Scientist: The target is the ferrous iron transporter FeoA-like domain-containing protein: MRLDEVPVGSTVRVRKLCGGPILKFMEMGVLPGTEVRVLKKAPLGDPIEVELRGYRLSLRKEEAECLEVVPCGSP

The starting binder is a nanobody, numbered sequentially along its chain: QLQLVESGGGLVQAGGSMRLSCAASGFISDYLMGWHRQAPGKQRELVAKILGTMTYYDDSVKGRFTISRDNTKNTVYLQMNSLKVEDTAVYYCAAHRPPRPRRSPYWGQGTQVTVSS

Here is the predicted structure of the unmutated complex.
Amino acid sequence: MRLDEVPVGSTVRVRKLCGGPILKFMEMGVLPGTEVRVLKKAPLGDPIEVELRGYRLSLRKEEAECLEVVPCGSP
Amino acid sequence: QLQLVESGGGLVQAGGSMRLSCAASGFISDYLMGWHRQAPGKQRELVAKILGTMTYYDDSVKGRFTISRDNTKNTVYLQMNSLKVEDTAVYYCAAHRPPRPRRSPYWGQGTQVTVSS
């Protein structure tokens, strides 16, 4: 599942970066194991506002598509 | 305040190898660590970055250089193989804590690498 497919209100964990702006992700602290909560999506699903590491970040849909995620399941 | 000290630079023949070290004065596990270089008359340019297990390399060094870190020693390394004359530069270690990429990074003093033909 990719981050752009995650419903608003859901929390997921980044499993893999599948391309995209690697430097931007590193500078924002987006790496495997990062927990991400989808806060809201603009009309047409772009951009997507998320919360991670105690701050909010707006991602383009194309950027979110580069993040493979898994459900943030058990503790 | 984080302080960074580079070492390991020197003179090397083209095709040779060299390993740079960057010792930090504190814990670096949460830092985006990087190597930059500046050749005479040129702007400082990014060489490599590491955050956790994720790495990035400039295309000019990809496949030849490897960045790594030892968090227990608060040290970052740059293994440079297949060196070319164009790799000649002062190499700087940099650190900043994401997520704010606009914050000024901490820089080391630099170490000279000279590649002779």
């Amino acid at each position: 599942m990719r981050l752009d497919e995650v419903p608003v209100g859901s929390t997921v964990r980044v499993r893999k970066l599948c391309g995209g702006p690697i430097l931007k992700f590193m500078e924002m602290g987006v790496l495997p194991g990062t927990e991400v909560r989808v806060l809201k999506k603009a009309p047409l699903g772009d951009p997507i506002e998320v919360e991670l590491r105690g701050y909010r970040l707006s991602l383009r849909k194309e950027e979110a598509e580069c993040l493979e995620v898994v459900p943030c399941g058990s503790p | 305040q984080l302080q960074l000290v580079e070492s390991g630079g020197g003179l090397v023949q083209a095709g040779g190898s060299m390993r740079l070290s960057c010792a930090a004065s504190g814990f670096i596990s949460d830092y985006l660590m990087g190597w930059h270089r500046q050749a005479p008359g040129k702007q400082r340019e990014l060489v490599a970055k590491i955050l956790g297990t994720m790495t990035y390399y400039d295309d000019s060094v990809k496949g030849r250089f490897t960045i790594s870190r030892d968090n227990t020693k608060n040290t970052v390394y740059l293994q440079m193989n297949s060196l070319k004359v164009e790799d000649t530069a002062v190499y700087y270690c940099a650190a900043h804590r994401p997520p704010r990429p606009r914050r000024s990074p901490y820089w080391g003093q630099g170490t000279q690498v000279t590649v002779s033909s």

Colleague: All structures, and all verdicts on whether binding rises, falls or holds, are computed rather than measured.

Scientist: What do L51F in the binder's CDR2 and P99V in its CDR3 do?

Colleague: Together they are predicted to diminish binding. The bulkier F51 keeps leucine's contacts with target M26 and L31 and adds G29, while V99 keeps target Y55 but loses M28. Proline's rigid ring may suit that spot better, though either substitution could be responsible. Neither is kept.

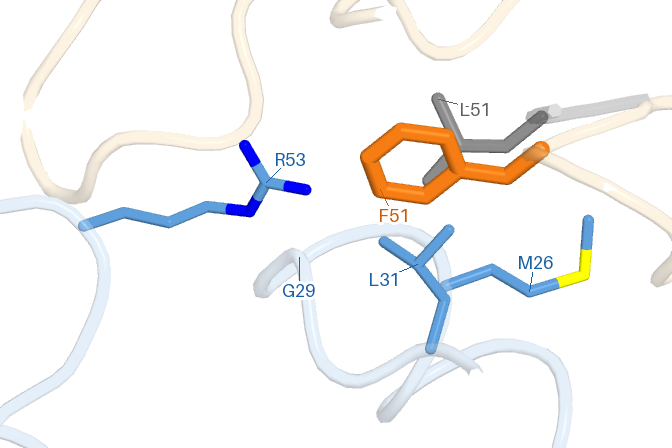
L51F beside target M26, G29, L31 and R53, with the old side chain gray, the new one orange and target residues blue. Each close-up shows one of several predicted models, with close polar atoms joined by dashes; some don't hold up in repeat predictions, and the text doesn't count them.

Scientist: What about T55V in CDR2?

Colleague: Predicted binding is about the same. Threonine and the similarly sized valine both just graze target I22 and M26, so trading a hydroxyl for a methyl seems to matter little. The starting design stays.

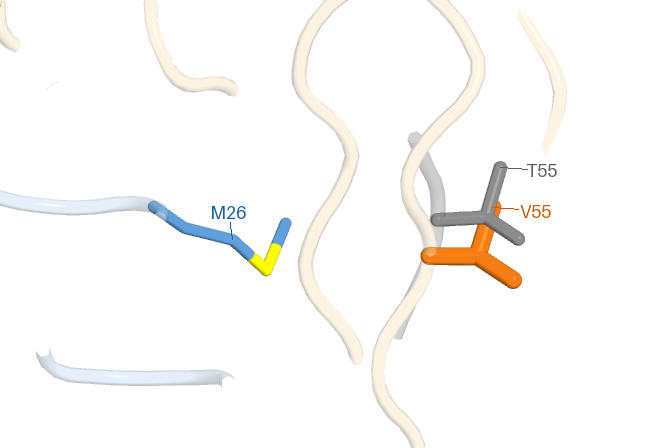
T55V beside target M26.

Scientist: And M54F in CDR2, with R103G and S104A in CDR3?

Colleague: This round is predicted to leave binding essentially unchanged. M54 lies against target L17, M26 and L31, whereas F54 retains only L31. Positions 103 and 104 make no lasting contact before or after, but binder R100 gains packing and a backbone hydrogen bond with target E27. Gains and losses may cancel, and nothing is carried forward.

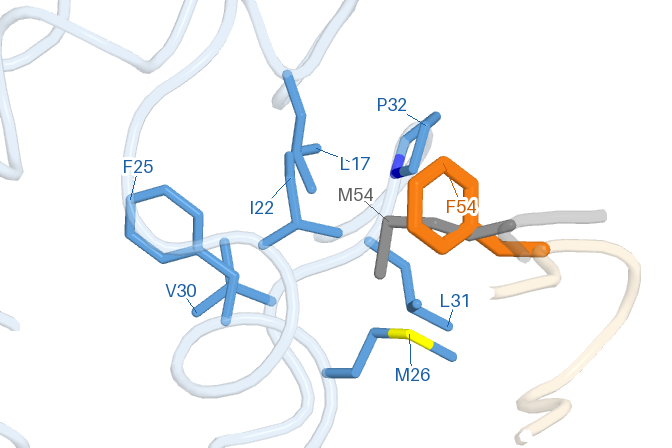
M54F among target L17, I22, M26, L31 and P32.

Scientist: How do L51I and Y56D in CDR2 fare with P98Q in CDR3?

Colleague: They are predicted to diminish binding sharply and are dropped. Originally, L51 rests on target M26 and L31, Y56 on target L23, and P98 on target G29. The variant cannot be placed reliably, so its contacts are unknown. A charged aspartate facing leucine is one plausible cost.

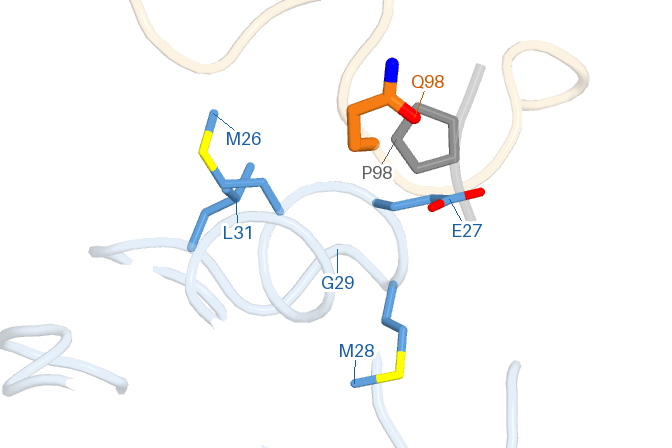
P98Q near target M26, E27, M28, G29 and L31.

Scientist: What if L51D accompanies P99V?

Colleague: That pair is predicted to diminish binding greatly and is discarded. No dependable pose emerges to compare with L51 on target M26 and L31, or P99 on target M28 and Y55. Burying a charge against nonpolar side chains is usually costly, but the aspartate's effect is not isolated here.

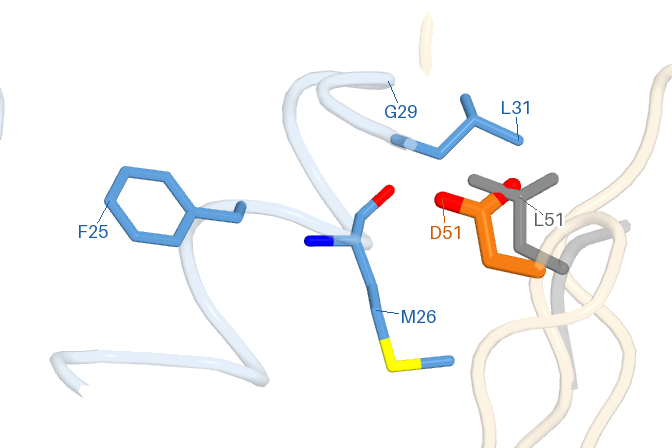
L51D laid onto the earlier design's pose, near target F25, M26, G29 and L31.

Scientist: What does P98A do alone?

Colleague: It is predicted to diminish binding. Proline sits against target G29, whereas alanine only brushes that residue and target M26, E27 and R53. Glycine leaves its backbone exposed, and the proline ring probably covers it better while also stiffening CDR3. P98 stays.

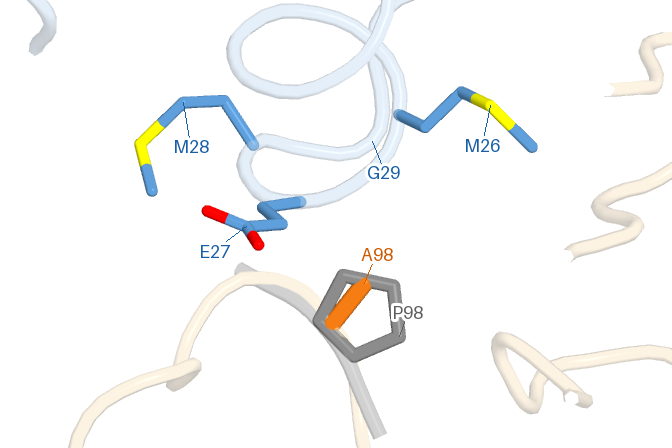
P98A beside target M26, E27, M28 and G29.

Scientist: And L32Y in CDR1, together with L51I?

Colleague: The combination is predicted to diminish binding severely, so both leucines remain. L32 normally meets target M26 and E27, and L51 meets target M26 and L31, but the variant has no trustworthy placement. Tyrosine's bulk or isoleucine's different branching may spoil the fit around that methionine.

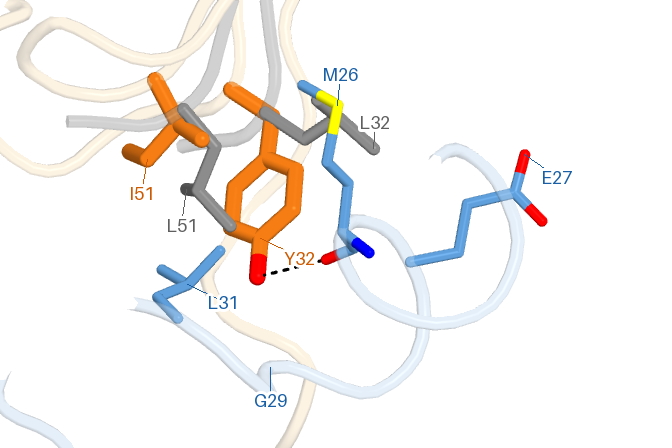
L32Y and L51I near target M26, E27, G29 and L31.

Scientist: What comes of M54L in CDR2, with N at 100 and F at 101 in CDR3, that is, R100N and P101F?

Colleague: These are predicted to boost binding, giving the best design so far. L54 keeps methionine's contacts with target L17, M26 and L31 and adds P32. Where R100 and P101 had no stable contact, N100 packs against target E27 and M28 and hydrogen-bonds to E27, including backbone to backbone, while F101 lies on target M28 and Y55. Binder R102 also bonds to the backbone of target G54. The wider CDR3 footprint plausibly helps, though no single substitution can take the credit.

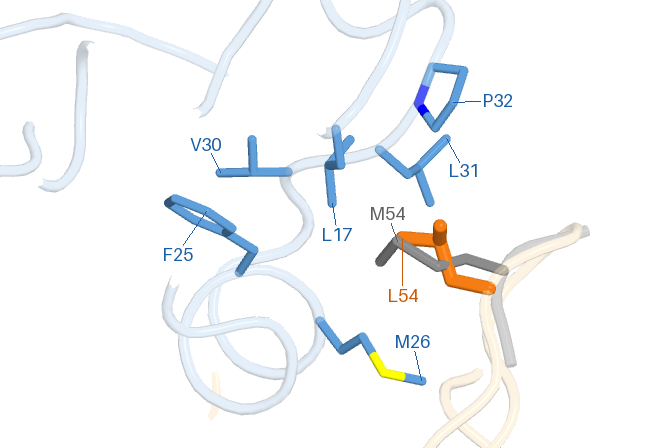
M54L among target L17, M26, L31 and P32.

Scientist: From that design, what do L51K, P99V and F101Y do?

Colleague: They are predicted to diminish binding steeply and are set aside. K51 keeps target L31 but loses M26. V99 leaves target M28 and Y55 and merely skims R53, while Y101 moves from that same pair to target G29 and L31. Binder L54 and P98 lose packing too. This suggests a shifted interface, perhaps partly because lysine brings charge to a nonpolar patch.

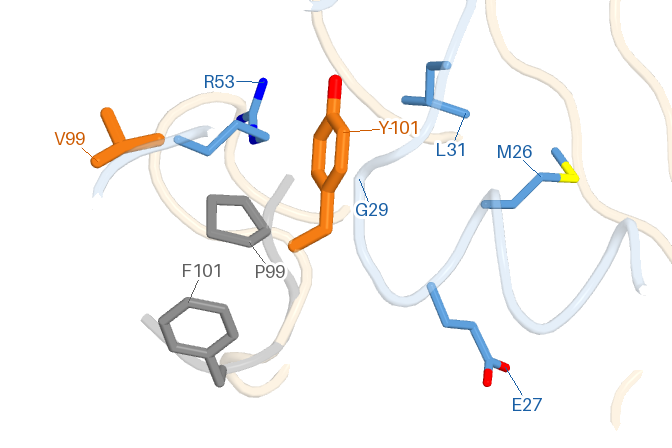
F101Y and P99V near target M26, E27, G29, L31 and R53, with the old binder laid onto the new pose.

Scientist: How about L54M with F101W?

Colleague: Binding is predicted to hold about level, and neither is adopted. M54 reaches the same target residues as leucine. The larger W101 gives up target M28 and Y55 for a glancing contact with R56. Binder P99 and N100 also lose target M28, and binder R102 its bond to target G54, while binder L51 gains target G29. The contacts do not explain why those losses cost so little.

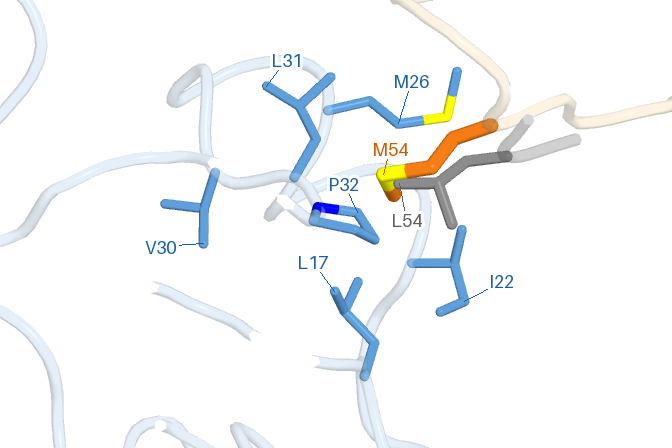
L54M among target L17, I22, M26, L31 and P32.

Scientist: And N100Y by itself?

Colleague: Little change in binding is predicted. Tyrosine loses a hydrogen bond to target E27 but preserves the backbone pairing with it and the packing on target E27 and M28. The backbone may matter more here than the side chain's identity. N100 is retained.

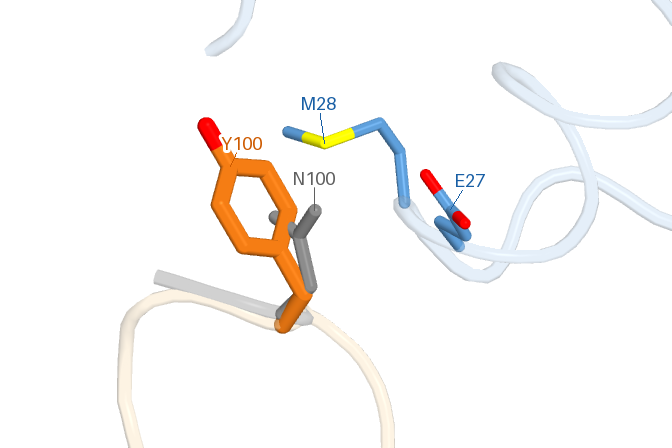
N100Y beside target E27 and M28.

Scientist: What happens with K49Y in CDR2 plus N100L?

Colleague: This round is predicted to diminish binding drastically and is not kept. K49 had packed against target L23 and formed a salt bridge with target E27, to which binder N100 also bonded. The variant has no reliable pose. Since position 100 tolerates tyrosine, removing lysine's positive charge is the likelier cause, though that is an inference.

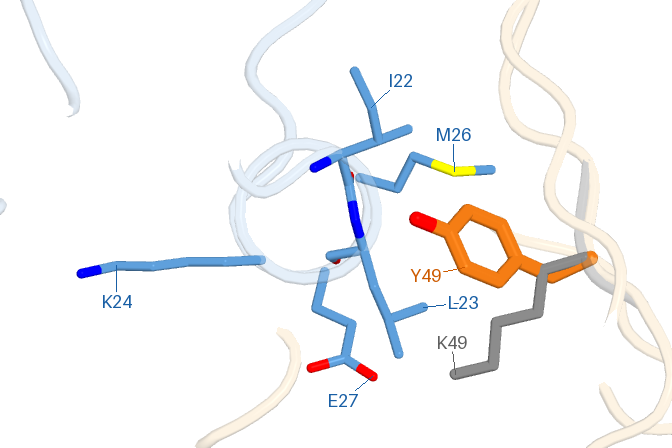
K49Y laid onto the earlier design's pose, near target I22, L23, K24, M26 and E27.

Scientist: What about G52M and T55V, both in CDR2?

Colleague: The pair is predicted to boost binding, and both join the best design so far. Glycine made no lasting contact, whereas M52 reaches target L31. V55 still only grazes target I22 and M26. Binder L54 loses target L31 and P32, and binder N100 loses target M28. Because T55V alone was neutral in the starting design, the new nonpolar side chain at 52 probably supplies the gain.

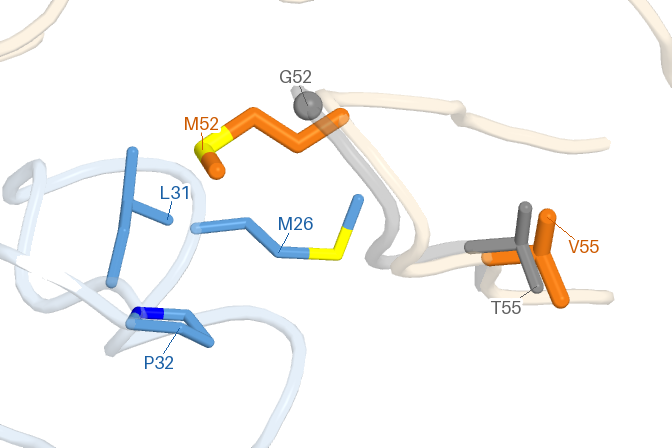
T55V and G52M near target M26, L31 and P32.

Scientist: And T53D, next door in CDR2?

Colleague: It is predicted to boost binding and is carried forward. Neither threonine nor aspartate touches the target steadily, and binder N100 loses a hydrogen bond to target E27, so the contacts do not explain the gain. An effect on loop shape or longer-range electrostatics is possible.

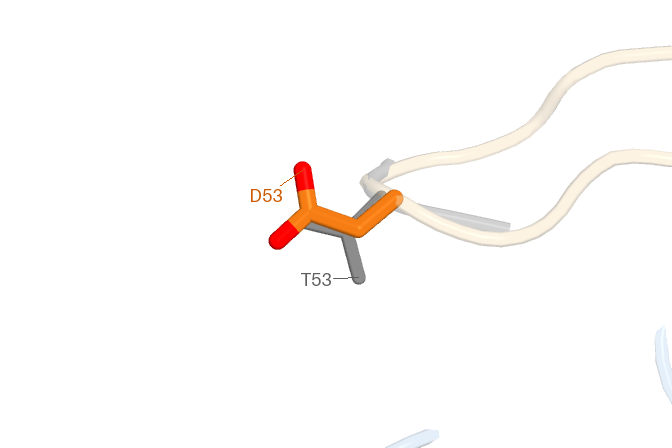
T53D, with no target residue close enough to be drawn.

Scientist: How do V55G and Y56F fare on that background?

Colleague: They are predicted to diminish binding markedly, so neither stays. F56 rests on target L23 as tyrosine did, but G55 loses valine's light touch on target I22 and M26. Binder M52 loses target P32, binder L54 loses target L17, and binder R102 loses its bond to target R53, although binder N100 regains its bond to target E27. Glycine may loosen CDR2, or tyrosine's hydroxyl may matter.

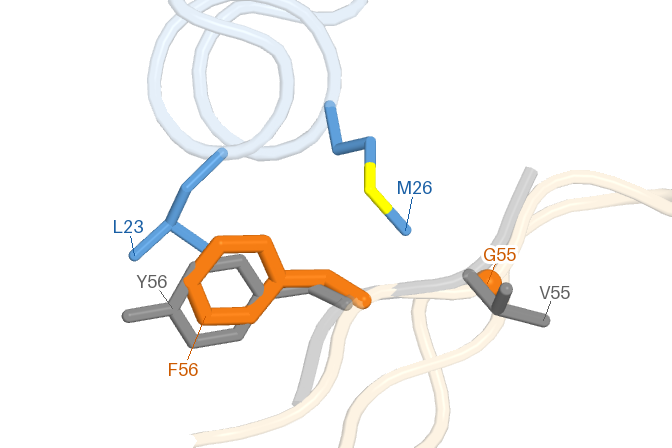
Y56F and V55G beside target L23 and M26.

Scientist: What about I50Y with L54F, also in CDR2?

Colleague: These substitutions are predicted to diminish binding greatly and are dropped. Position 50 only skims target M26 either way, and F54 keeps target L17 and M26 while adding P32. Binder M52 loses that proline, and binder R102 its bond to target R53. These modest shifts hardly explain the drop. Phenylalanine at 54 was tolerated in an earlier combination, so Y50 or crowding with M52 may be responsible.

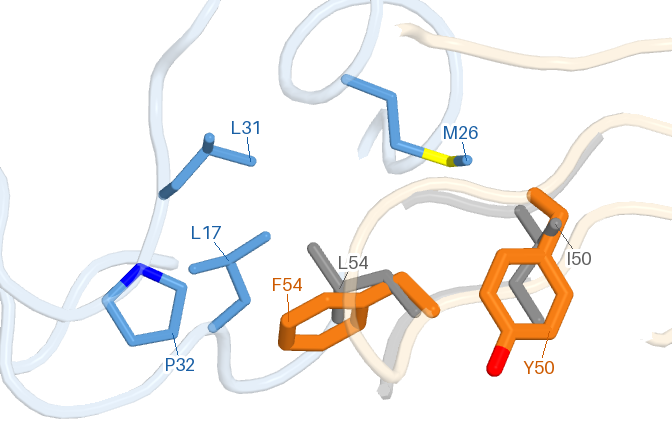
L54F and I50Y near target L17, M26, L31 and P32.

Scientist: And L32Y paired with F101V?

Colleague: Together they are predicted to diminish binding sharply, and the best design so far stands. L32 had lain against target M26 and E27, and F101 against target M28 and Y55, but the variant's placement is too uncertain to read. Tyrosine may crowd the first site, while valine may be too short for the second.

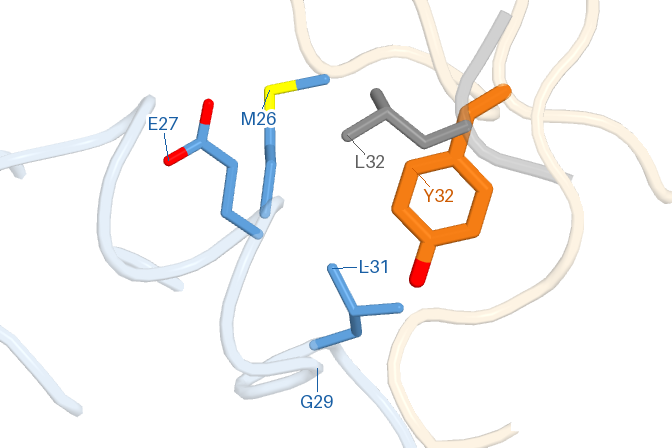
L32Y near target M26, E27, G29 and L31.

Scientist: What does L32W do alone?

Colleague: It is predicted to diminish binding severely, so L32 stays. Leucine's packing on target M26 and E27 gives way to no credible pose. This isolates position 32 and, consistent with both tyrosine variants, suggests there is little room for an aromatic ring against the target helix.

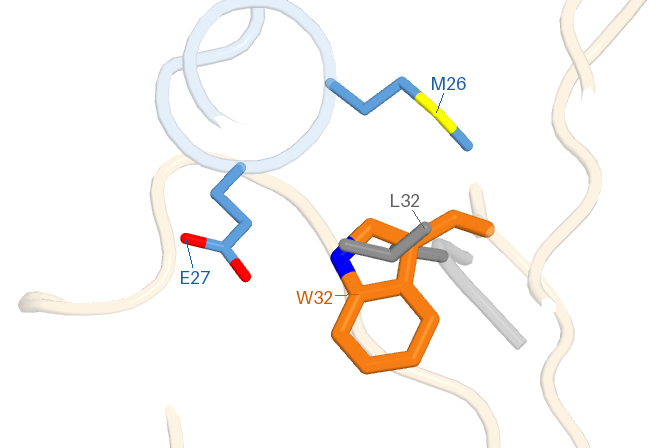
L32W beside target M26 and E27.

Scientist: How about M52Q in CDR2 with R102L in CDR3?

Colleague: That pair is predicted to diminish binding and is not adopted. The more polar Q52 keeps target L31 but loses P32. L102 still lies on target Y55 but lacks arginine's hydrogen bonds to the backbone of target R53 and G54. Binder L54 also loses target L17, while binder N100 regains a bond to target E27. Either reduced packing or the lost bonds could account for the decline.

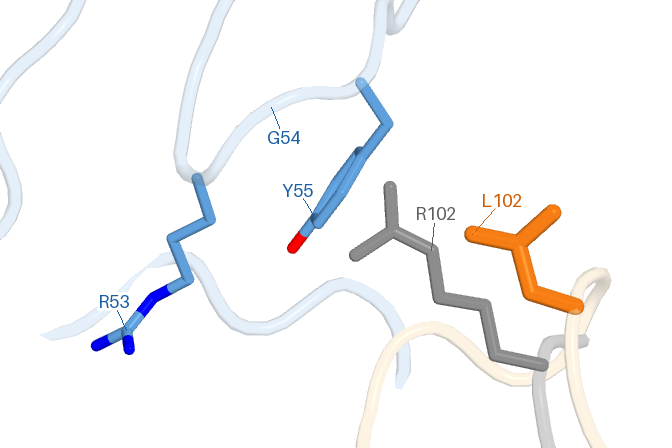
R102L beside target R53, G54 and Y55.

Scientist: Which design is best overall?

Colleague: The one carrying G52M, T53D, M54L, T55V, R100N and P101F. It is predicted to bind far better than the start, with moderate confidence in the modelled interface. Its sequence is: QLQLVESGGGLVQAGGSMRLSCAASGFISDYLMGWHRQAPGKQRELVAKILMDLVYYDDSVKGRFTISRDNTKNTVYLQMNSLKVEDTAVYYCAAHRPPNFRRSPYWGQGTQVTVSS

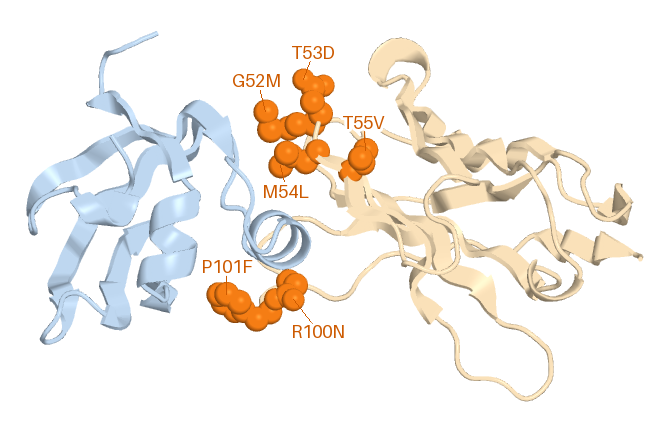
The whole final complex, with the target pale blue, the binder pale orange and side chains that differ from the start as orange spheres.

Scientist: So what does this target want from a binder?

Colleague: The predictions favor nonpolar, nonaromatic side chains over target L17, M26, L31 and P32, supplied by binder L32, L51, M52 and L54, with methionine also tolerated at 54. Binder L46 and Y56 cover target L23, and a positive K49 pairs with target E27. Aspartate is favored at binder position 53, for reasons that remain unclear.

In CDR3, they favor P98 against target G29, and P99 and F101 against target M28 and Y55. Position 100 offers its backbone to target E27 with either asparagine or tyrosine, and R102 hydrogen-bonds to the backbone of target R53 and G54.

They argue against tryptophan at binder position 32 and alanine at 98. Less certainly, because these came only in combinations, they also disfavor tyrosine at 32 or 50, glycine at 55, and replacing K49, L51, M52, Y56, P99 or R102.